A tryptophan stands out on one helix of our target, a ComF family protein from Bacillota. It begins a greasy stretch of proline, valine and leucines, and the site continues into a patch rich in arginine and glutamine.

The target sequence is: MNKLYESSRQWPEAVLRLLYPPRCLICRKVLAASDPPGSPCCRKCQAEVPLAGLYCPWCGCFYRGPGECCPNSGPLRALFALFFYQGEWRKMLHRLKYQGQRQLTRPLGNWLGTALLGTGWALDMVVFIPQHPRKTLHRGYNQSQLIARQVAQALKLPLIPALEKIADTPSQTGLSRNERQKNIVGTFALLKALPPGKTVLLIDDIYTTGATMKEAAAVLSRSRVKVYGAVAAFQAHT

The starting minibinder is: SNEERVKKLVKEMSIEDLEIFEELLRKRLLDNGYEYDKDGNLLRDITGGPNGIDPDKDPESYEISRMLKFVVDLLKERRAQ

Folding the sequences together gives this model.
């Protein structure tokens, strides 16, 4: 019965596919009938991504649970990543980050949030890595914030703008020796105090060395919160 | 032109087929973060864009939005007769 009803909708669906063929989120190729139905990615791109998983913030190794790959992992208790930062996946994130394709944040963030439901983490709120105001003026959006919005929606958690980026000044000309020592001050500041004892999910688009997320997690931990990390892409270390 | 051929094809749809086509167009736009009101005007850009769909950054969604407006207006015309 349902298949007969679905058959009767063939003409409008055929016209839609002819005019606006669906494309792989990652590589942009037109999705073929042989690609997994309902998937945002073609078969090739899906086969090239490892499944979502937990990674140690210190060594980058995959592990099953929080905290027990490396001793003293710091304020970032665990990291969840959706895929490795390589190949066509890297190119897709480049389009989001540098070519203004912010529409990619909705399917990407929904995918990440849905995958995070499987972790069993007891989370209270979602926070994101902030962008410096000058970059917001130039780029027009913060991709990590947009991803985090969709993650918060999928997890049914509040999205909290808890952090601001204070400085990102690479030029040091004109600074005194005292001023240069003060430039060791952290990149982030706490914009909004968080209730002690809560568990925070910190969102960014890419995890490479982890310096950004580890620094942000340290700032958040001043409110005596537990911090878990999640990113779309993880750059594996050898 | 190809745009005129496409509009001819859509105009040949029944009211029932046009209603299904409208639903499908709306789903495609929503999947990309664009919610439209019943008149075919942008209600909400969930991605936070300032002025609707940028045709240079998201040309597919831009063209789908134009087709949605065409279908909405066509349905209004046919239902008024």
């Amino acid at each position: 019965m349902n298949k007969l009803y679905e058959s009767s909708r063939q003409w409008p669906e055929a016209v839609l596919r002819l005019l606006y063929p669906p494309r792989c989120l990652i590589c942009r190729k037109v999705l073929a009938a042989s690609d997994p139905p309902g998937s945002p990615c073609c078969r090739k791109c899906q086969a090239e991504v490892p499944l979502a998983g937990l990674y140690c913030p210190w060594c980058g190794c995959f592990y099953r649970g929080p905290g027990e790959c490396c001793p003293n992992s710091g304020p970032l208790r665990a990291l969840f990543a959706l895929f490795f930062y390589q190949g066509e996946w890297r190119k897709m994130l480049h389009r989001l980050k540098y070519q203004g394709q912010r529409q990619l944040t909705r399917p990407l963030g929904n995918w990440l949030g849905t995958a995070l439901l499987g972790t069993g983490w007891a989370l209270d709120m979602v926070v994101f890595i902030p962008q410096h105001p000058r970059k917001t003026l130039h780029r027009g959006y913060n991709q990590s914030q947009l991803i985090a919005r969709q993650v918060a929606q999928a997890l049914k958690l509040p999205l909290i703008p808890a952090l601001e980026k204070i400085a990102d000044t690479p030029s040091q000309t004109g600074l005194s020796r005292n001023e240069r020592q003060k430039n060791i001050v952290g990149t982030f500041a706490l914009l909004k105090a968080l209730p002690p004892g809560k568990t925070v999910l910190l969102i960014d688009d890419i995890y490479t060395t982890g310096a950004t997320m580890k620094e942000a997690a340290a700032v958040l931990s001043r409110s005596r919160v537990k911090v878990y990390g999640a990113v779309a892409a993880f750059q594996a270390h050898t | 032109s190809n745009e005129e051929r496409v509009k001819k094809l859509v105009k040949e749809m029944s009211i029932e087929d046009l209603e299904i086509f409208e639903e499908l167009l709306r789903k495609r736009l929503l999947d990309n973060g664009y919610e439209y009101d019943k008149d075919g005007n942008l209600l909400r850009d969930i991605t936070g864009g300032p002025n609707g769909i940028d045709p240079d950054k998201d040309p597919e969604s831009y063209e789908i939005s134009r087709m949605l407006k065409f279908v909405v207006d066509l349905l209004k015309e046919r239902r008024a007769q």

All structures and binding effects here are computed, not measured, and may be mistaken. Every mutation is in the binder, and each candidate is built on the running best and compared with it.

## Candidate 1

We begin with p.Leu25Phe + p.Gly33Thr + p.Glu63Lys, which is predicted to impair binding severely. In helix 2, Phe25 keeps the leucine's contact with target Leu16 but loses target Tyr20. Thr33 gains a hydrogen bond to target Arg102, and Lys63 settles against that tyrosine. However, the pose shifts, and binder Leu9 and Met13 leave target Val15, a loss that may outweigh the gains. We keep the starting design.

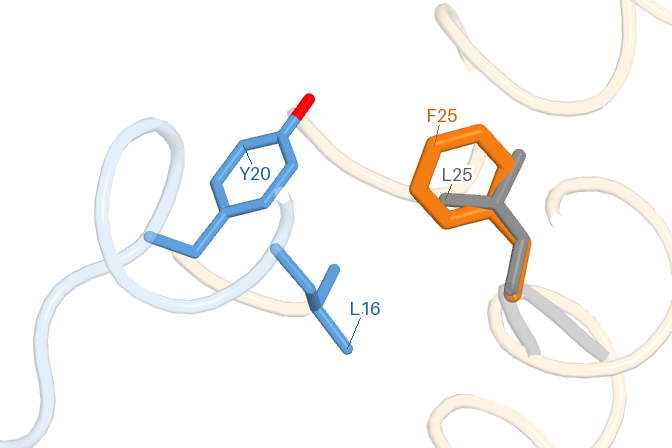
Here is p.Leu25Phe near target Leu16 and Tyr20, with the old side chain gray, the new one orange and target residues blue. Here and below, any dashes link polar atoms that lie close in one sampled model; the text counts only contacts that most of the models share.

## Candidate 2

On its own, p.Asn32Tyr is expected to enhance affinity. The asparagine in helix 2 only grazes target Gln103 and Arg106. Tyrosine packs against both, and its backbone hydrogen-bonds to target Arg102. A broad ring probably suits these long polar side chains, which offer surface to lie against. This becomes the running best.

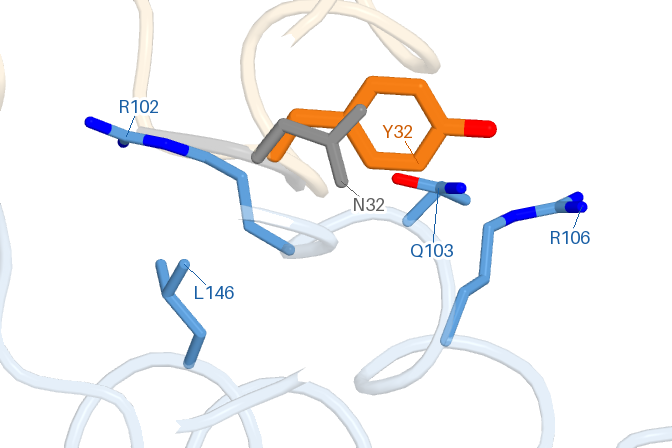
The view shows p.Asn32Tyr among target Arg102, Gln103, Arg106 and Leu146.

## Candidate 3

The combination p.Tyr34Phe + p.Ile46Tyr + p.Glu63Arg is computed to be unfavorable. Without its hydroxyl, strand residue 34 loses its hydrogen bond and packing with target Arg102, a plausible cost. Loop residue 46 moves its backbone hydrogen bond from target Gln145 to Arg149, while residue 63 still only brushes target Tyr20. The running best stands.

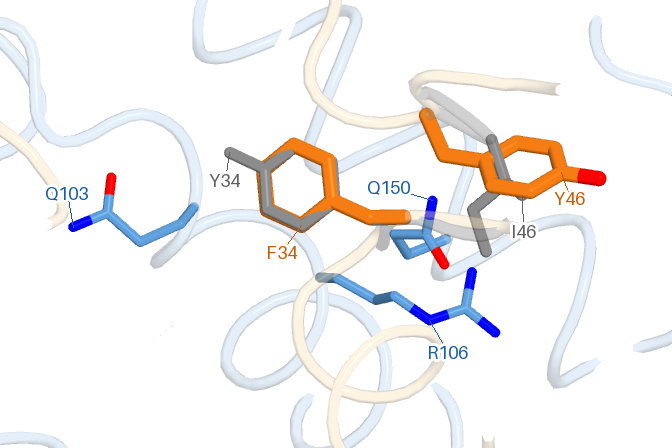
Both p.Ile46Tyr and p.Tyr34Phe appear with target Gln103, Arg106 and Gln150.

## Candidate 4

With p.Met13Phe, predicted binding is essentially unchanged. Either side chain in this loop covers target Trp11 and Val15, so the ring seems to add little, although binder Thr47 gains a hydrogen bond to target Arg102. Methionine stays.

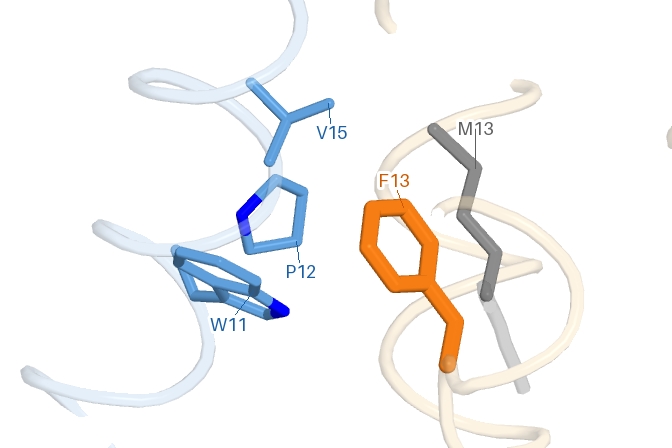
This is p.Met13Phe beside target Trp11, Pro12 and Val15.

## Candidate 5

Next, p.Leu24Phe is expected to reduce affinity sharply. Leucine and phenylalanine touch the same target residues from helix 2: Pro12, Glu13 and Leu16. The ring may fit awkwardly in this background, but the contacts do not explain the drop. We set it aside.

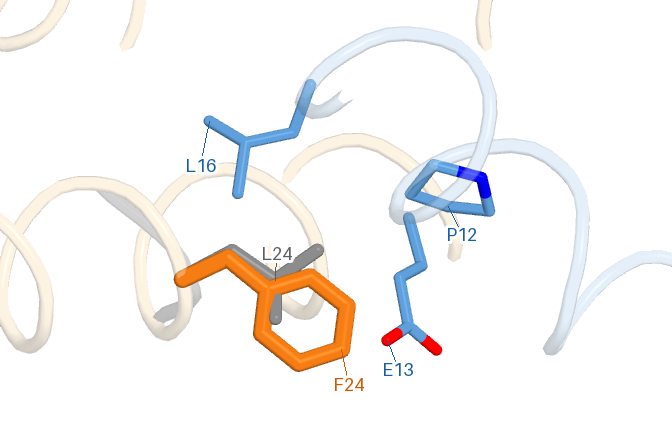
Target Pro12, Glu13 and Leu16 are drawn around p.Leu24Phe.

## Candidate 6

For p.Ile20Glu + p.Gly49Phe + p.Asp58Ser, the computed effect is strongly unfavorable. In helix 2, Glu20 keeps the isoleucine's contact with target Pro12 but loses Arg9. In the loops, Phe49 packs against target Thr136, and Ser58 loses the aspartate's faint contacts with target Arg102 and Gln103. Replacing glycine could also strain a loop, but we cannot separate these effects. None is kept.

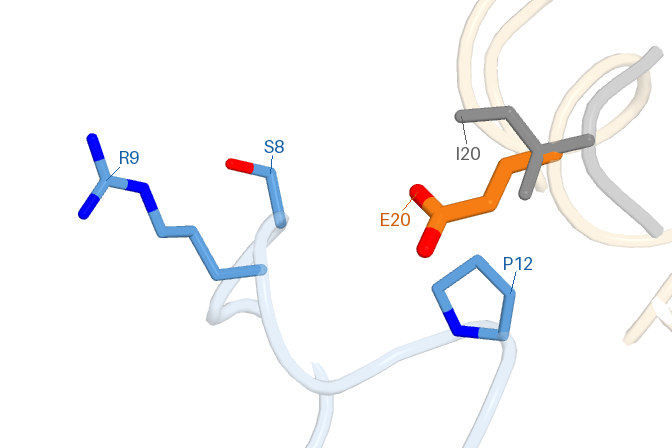
We see p.Ile20Glu with target Ser8, Arg9 and Pro12.

## Candidate 7

Together, p.Leu24Val + p.Tyr32Phe + p.Glu60Asp are predicted to impair binding greatly. The shorter Val24 no longer reaches target Pro12. Phe32 holds target Gln103 and picks up Pro107, but gives up Arg106 and the backbone bond to Arg102. Asp60 trades target Tyr20 for salt bridges with target Arg23 and Arg28, which apparently do not compensate. The running best is unchanged.

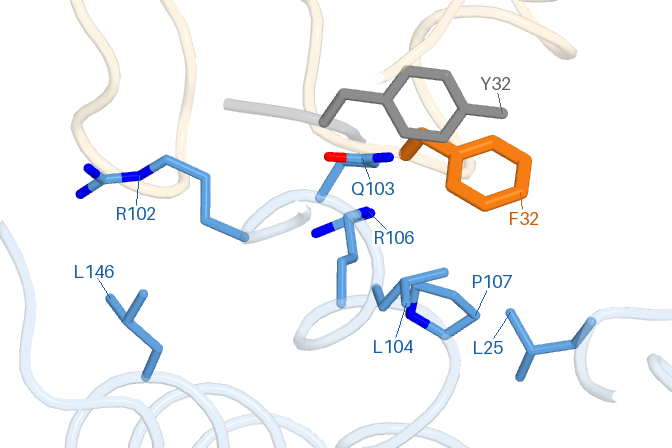
Here p.Tyr32Phe is shown with target residues including Arg102, Gln103, Arg106 and Pro107.

## Candidate 8

The set p.Leu24Val + p.Leu30Glu + p.Glu63Ala is expected to reduce affinity substantially. Val24 again loses target Pro12. Residue 30 exchanges packing on target Arg149 for a backbone hydrogen bond to Arg106, and Ala63 rests against target Tyr20. Valine is common to this candidate and the previous one, so it may be too small, though it is never tested alone. We keep none of these.

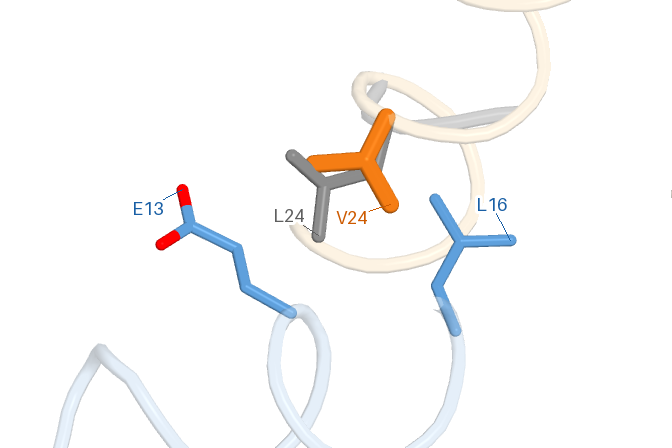
The close-up places p.Leu24Val by target Glu13 and Leu16.

## Candidate 9

Now p.Arg28Glu + p.Leu30His + p.Asp45Glu is computed to be unfavorable. Glu28 turns a like-charge encounter with target Arg106 into a salt bridge. His30 hydrogen-bonds to target Arg149, and Glu45 preserves the salt bridge to target Arg102 while reaching Tyr141. These all look like gains, so the contacts leave the result unexplained. The running best remains.

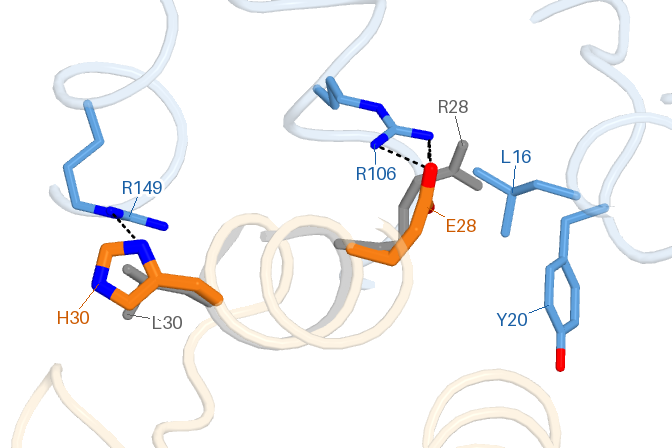
Target Leu16, Tyr20, Arg106 and Arg149 accompany p.Arg28Glu and p.Leu30His.

## Candidate 10

Combining p.Ile20Glu + p.Leu24Phe + p.Leu30Glu is predicted to improve binding. Residue 20 leaves target Arg9 and Pro12 to pack and hydrogen-bond with Trp11, whose ring NH can donate to a carboxylate. Phe24 retains target Pro12, Glu13 and Leu16, while Glu30 only skims target Arg149. Binder Asp17 and Phe21 also gather on the tryptophan as binder Leu9 leaves it.

Each of these mutations has appeared in a candidate predicted to be much worse, and Phe24 did so alone. Their value seems to depend on context, perhaps through this regrouping around the tryptophan. All three enter the running best.

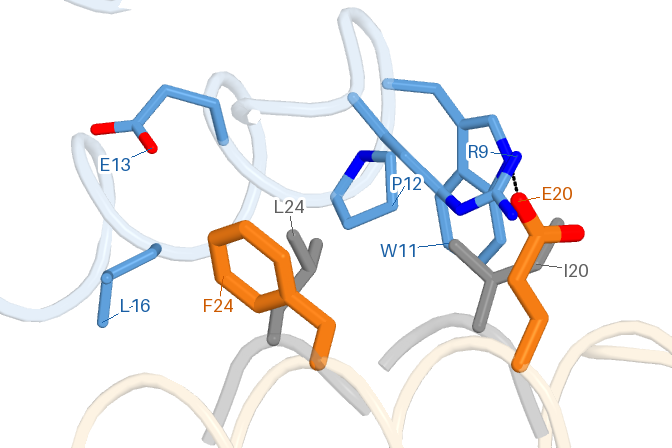
Here are p.Leu24Phe and p.Ile20Glu with target Arg9, Trp11, Pro12, Glu13 and Leu16.

## Candidate 11

In this background, p.Met13Phe is computed to be neutral. Both residues lie against target Trp11, and binder Leu9 gains contact with target Val15. Either hydrophobic side chain seems adequate, and we retain methionine.

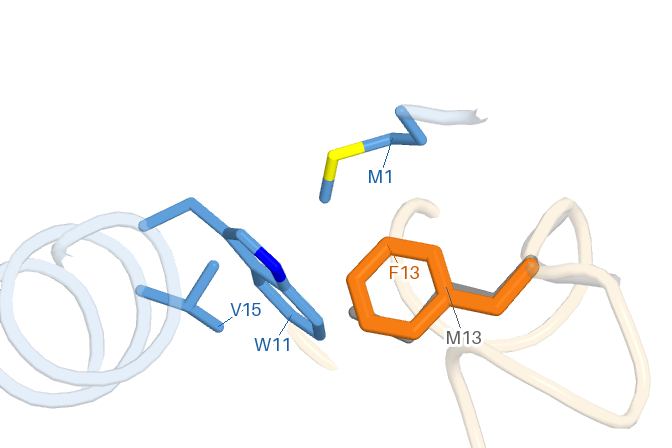
This view has p.Met13Phe near target Met1, Trp11 and Val15.

## Candidate 12

Expected affinity holds steady with p.Leu9Lys. The helix 1 leucine hardly reaches target Leu18, whereas lysine packs against it, presumably through its long carbon stem. With no clear benefit, leucine stays.

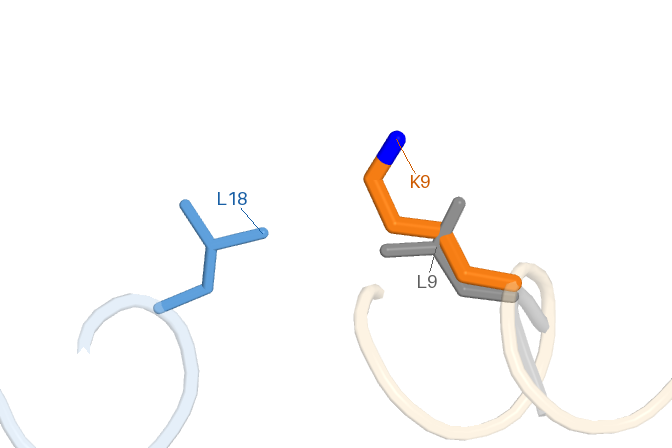
Target Leu18 is drawn beside p.Leu9Lys.

## Candidate 13

The mutation p.Asp17Gln is predicted to leave binding about the same. Both side chains pack from helix 2 against target Trp11, suggesting that this contact needs no negative charge. We keep aspartate.

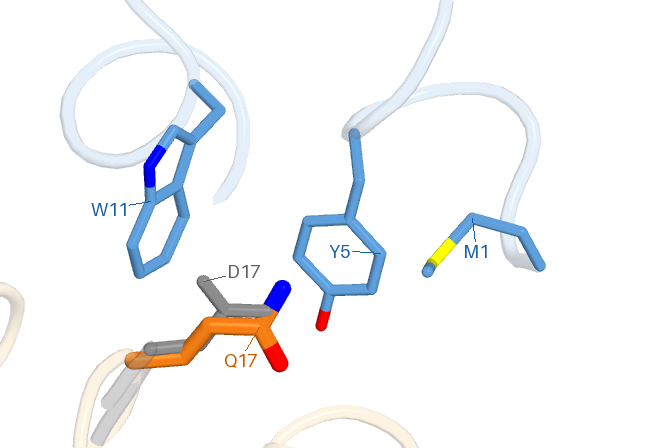
We see p.Asp17Gln with target Met1, Tyr5 and Trp11.

## Candidate 14

In helix 3, p.Glu60Asn is expected to reduce affinity. Asparagine keeps the contacts with target Tyr20 and Gln103, and binder Ile64 gains Tyr20. But binder Lys57 and Asp58 let go of target Gln103, and binder Asn2 loses target Leu19. The longer, charged glutamate may help position the neighboring loop, and it stays.

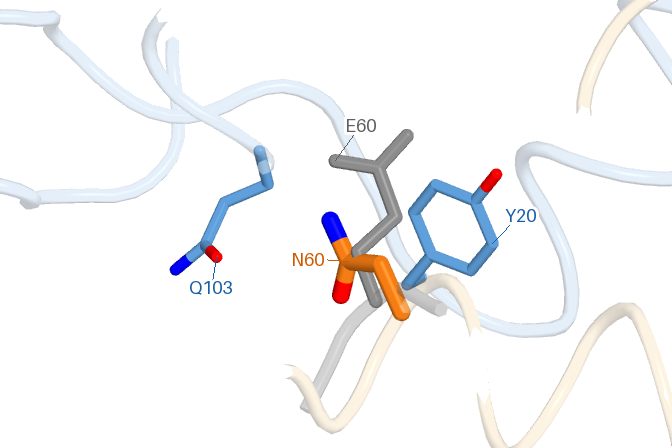
Shown here is p.Glu60Asn with target Tyr20 and Gln103.

## Candidate 15

The computed effect of p.Phe24Arg + p.Asp31Asn + p.Asp45Thr is highly unfavorable. Arg24 keeps target Pro12 and Leu16 and forms a salt bridge with Glu13. Asn31 retains target Arg149 and Gln153 but loses the salt bridge to Arg106, while Thr45 loses the one to target Arg102. Removing acids from this basic patch is a likely cost, though neither change is isolated. The running best holds.

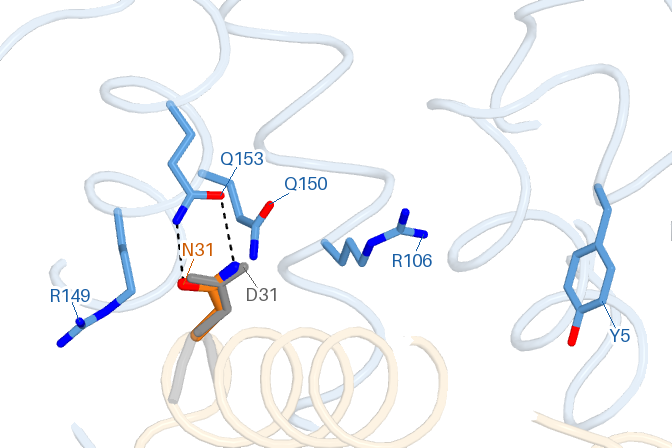
The close-up shows p.Asp31Asn with target residues including Arg106, Arg149 and Gln153.

## Candidate 16

With p.Asn2Arg + p.Met13Phe + p.Phe70Tyr, no clear change in binding is predicted. Residue 2 moves from target Leu19 to Pro21, Phe13 stays on target Trp11, and residue 70 makes no lasting target contact in either form. These mutations are not carried forward.

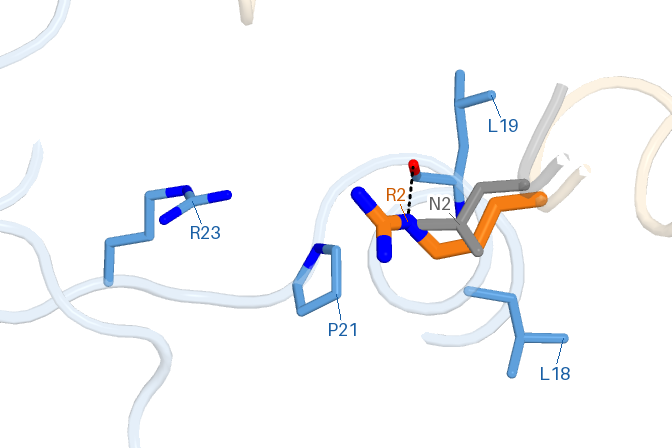
Here p.Asn2Arg appears with target Leu18, Leu19, Pro21 and Arg23.

## The design and its target

The overall best is candidate 10, carrying p.Ile20Glu + p.Leu24Phe + p.Leu30Glu + p.Asn32Tyr. It is predicted to bind far better than the starting design, with a confidently modelled interface.

Its sequence is: SNEERVKKLVKEMSIEDLEEFEEFLRKRLEDYGYEYDKDGNLLRDITGGPNGIDPDKDPESYEISRMLKFVVDLLKERRAQ

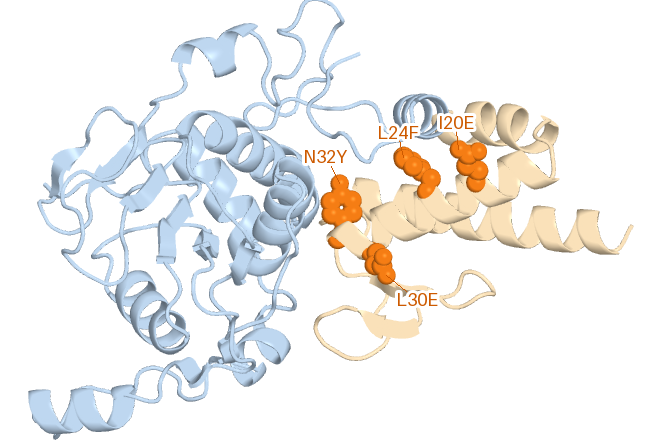
The whole complex shows the target in pale blue, the binder in pale orange and the side chains that differ from the start as orange spheres.

So what does this target want? Along its Trp11 to Leu19 stretch, the predictions favor hydrophobic cover from binder Val6, Met13, Phe21, Ile64 and Met67, with Glu20 hydrogen-bonding to the tryptophan. Binder Phe24 is favored only in the company of Glu20 and Glu30.

At the basic patch, they favor binder Tyr32 against target Gln103 and Arg106, binder Tyr34 on target Arg102, and the acids Asp31 and Asp45 paired with target Arg106 and Arg102, respectively. Binder Glu60 spans target Tyr20 and Gln103, while binder positions 9, 13 and 17 tolerate the substitutions tried.

The predictions argue against shortening binder residue 60 and, less certainly, against valine at 24, stripping the tyrosine hydroxyls or removing those acids. They also caution against trusting a new salt bridge by itself, since several candidates gain one and still lose predicted affinity.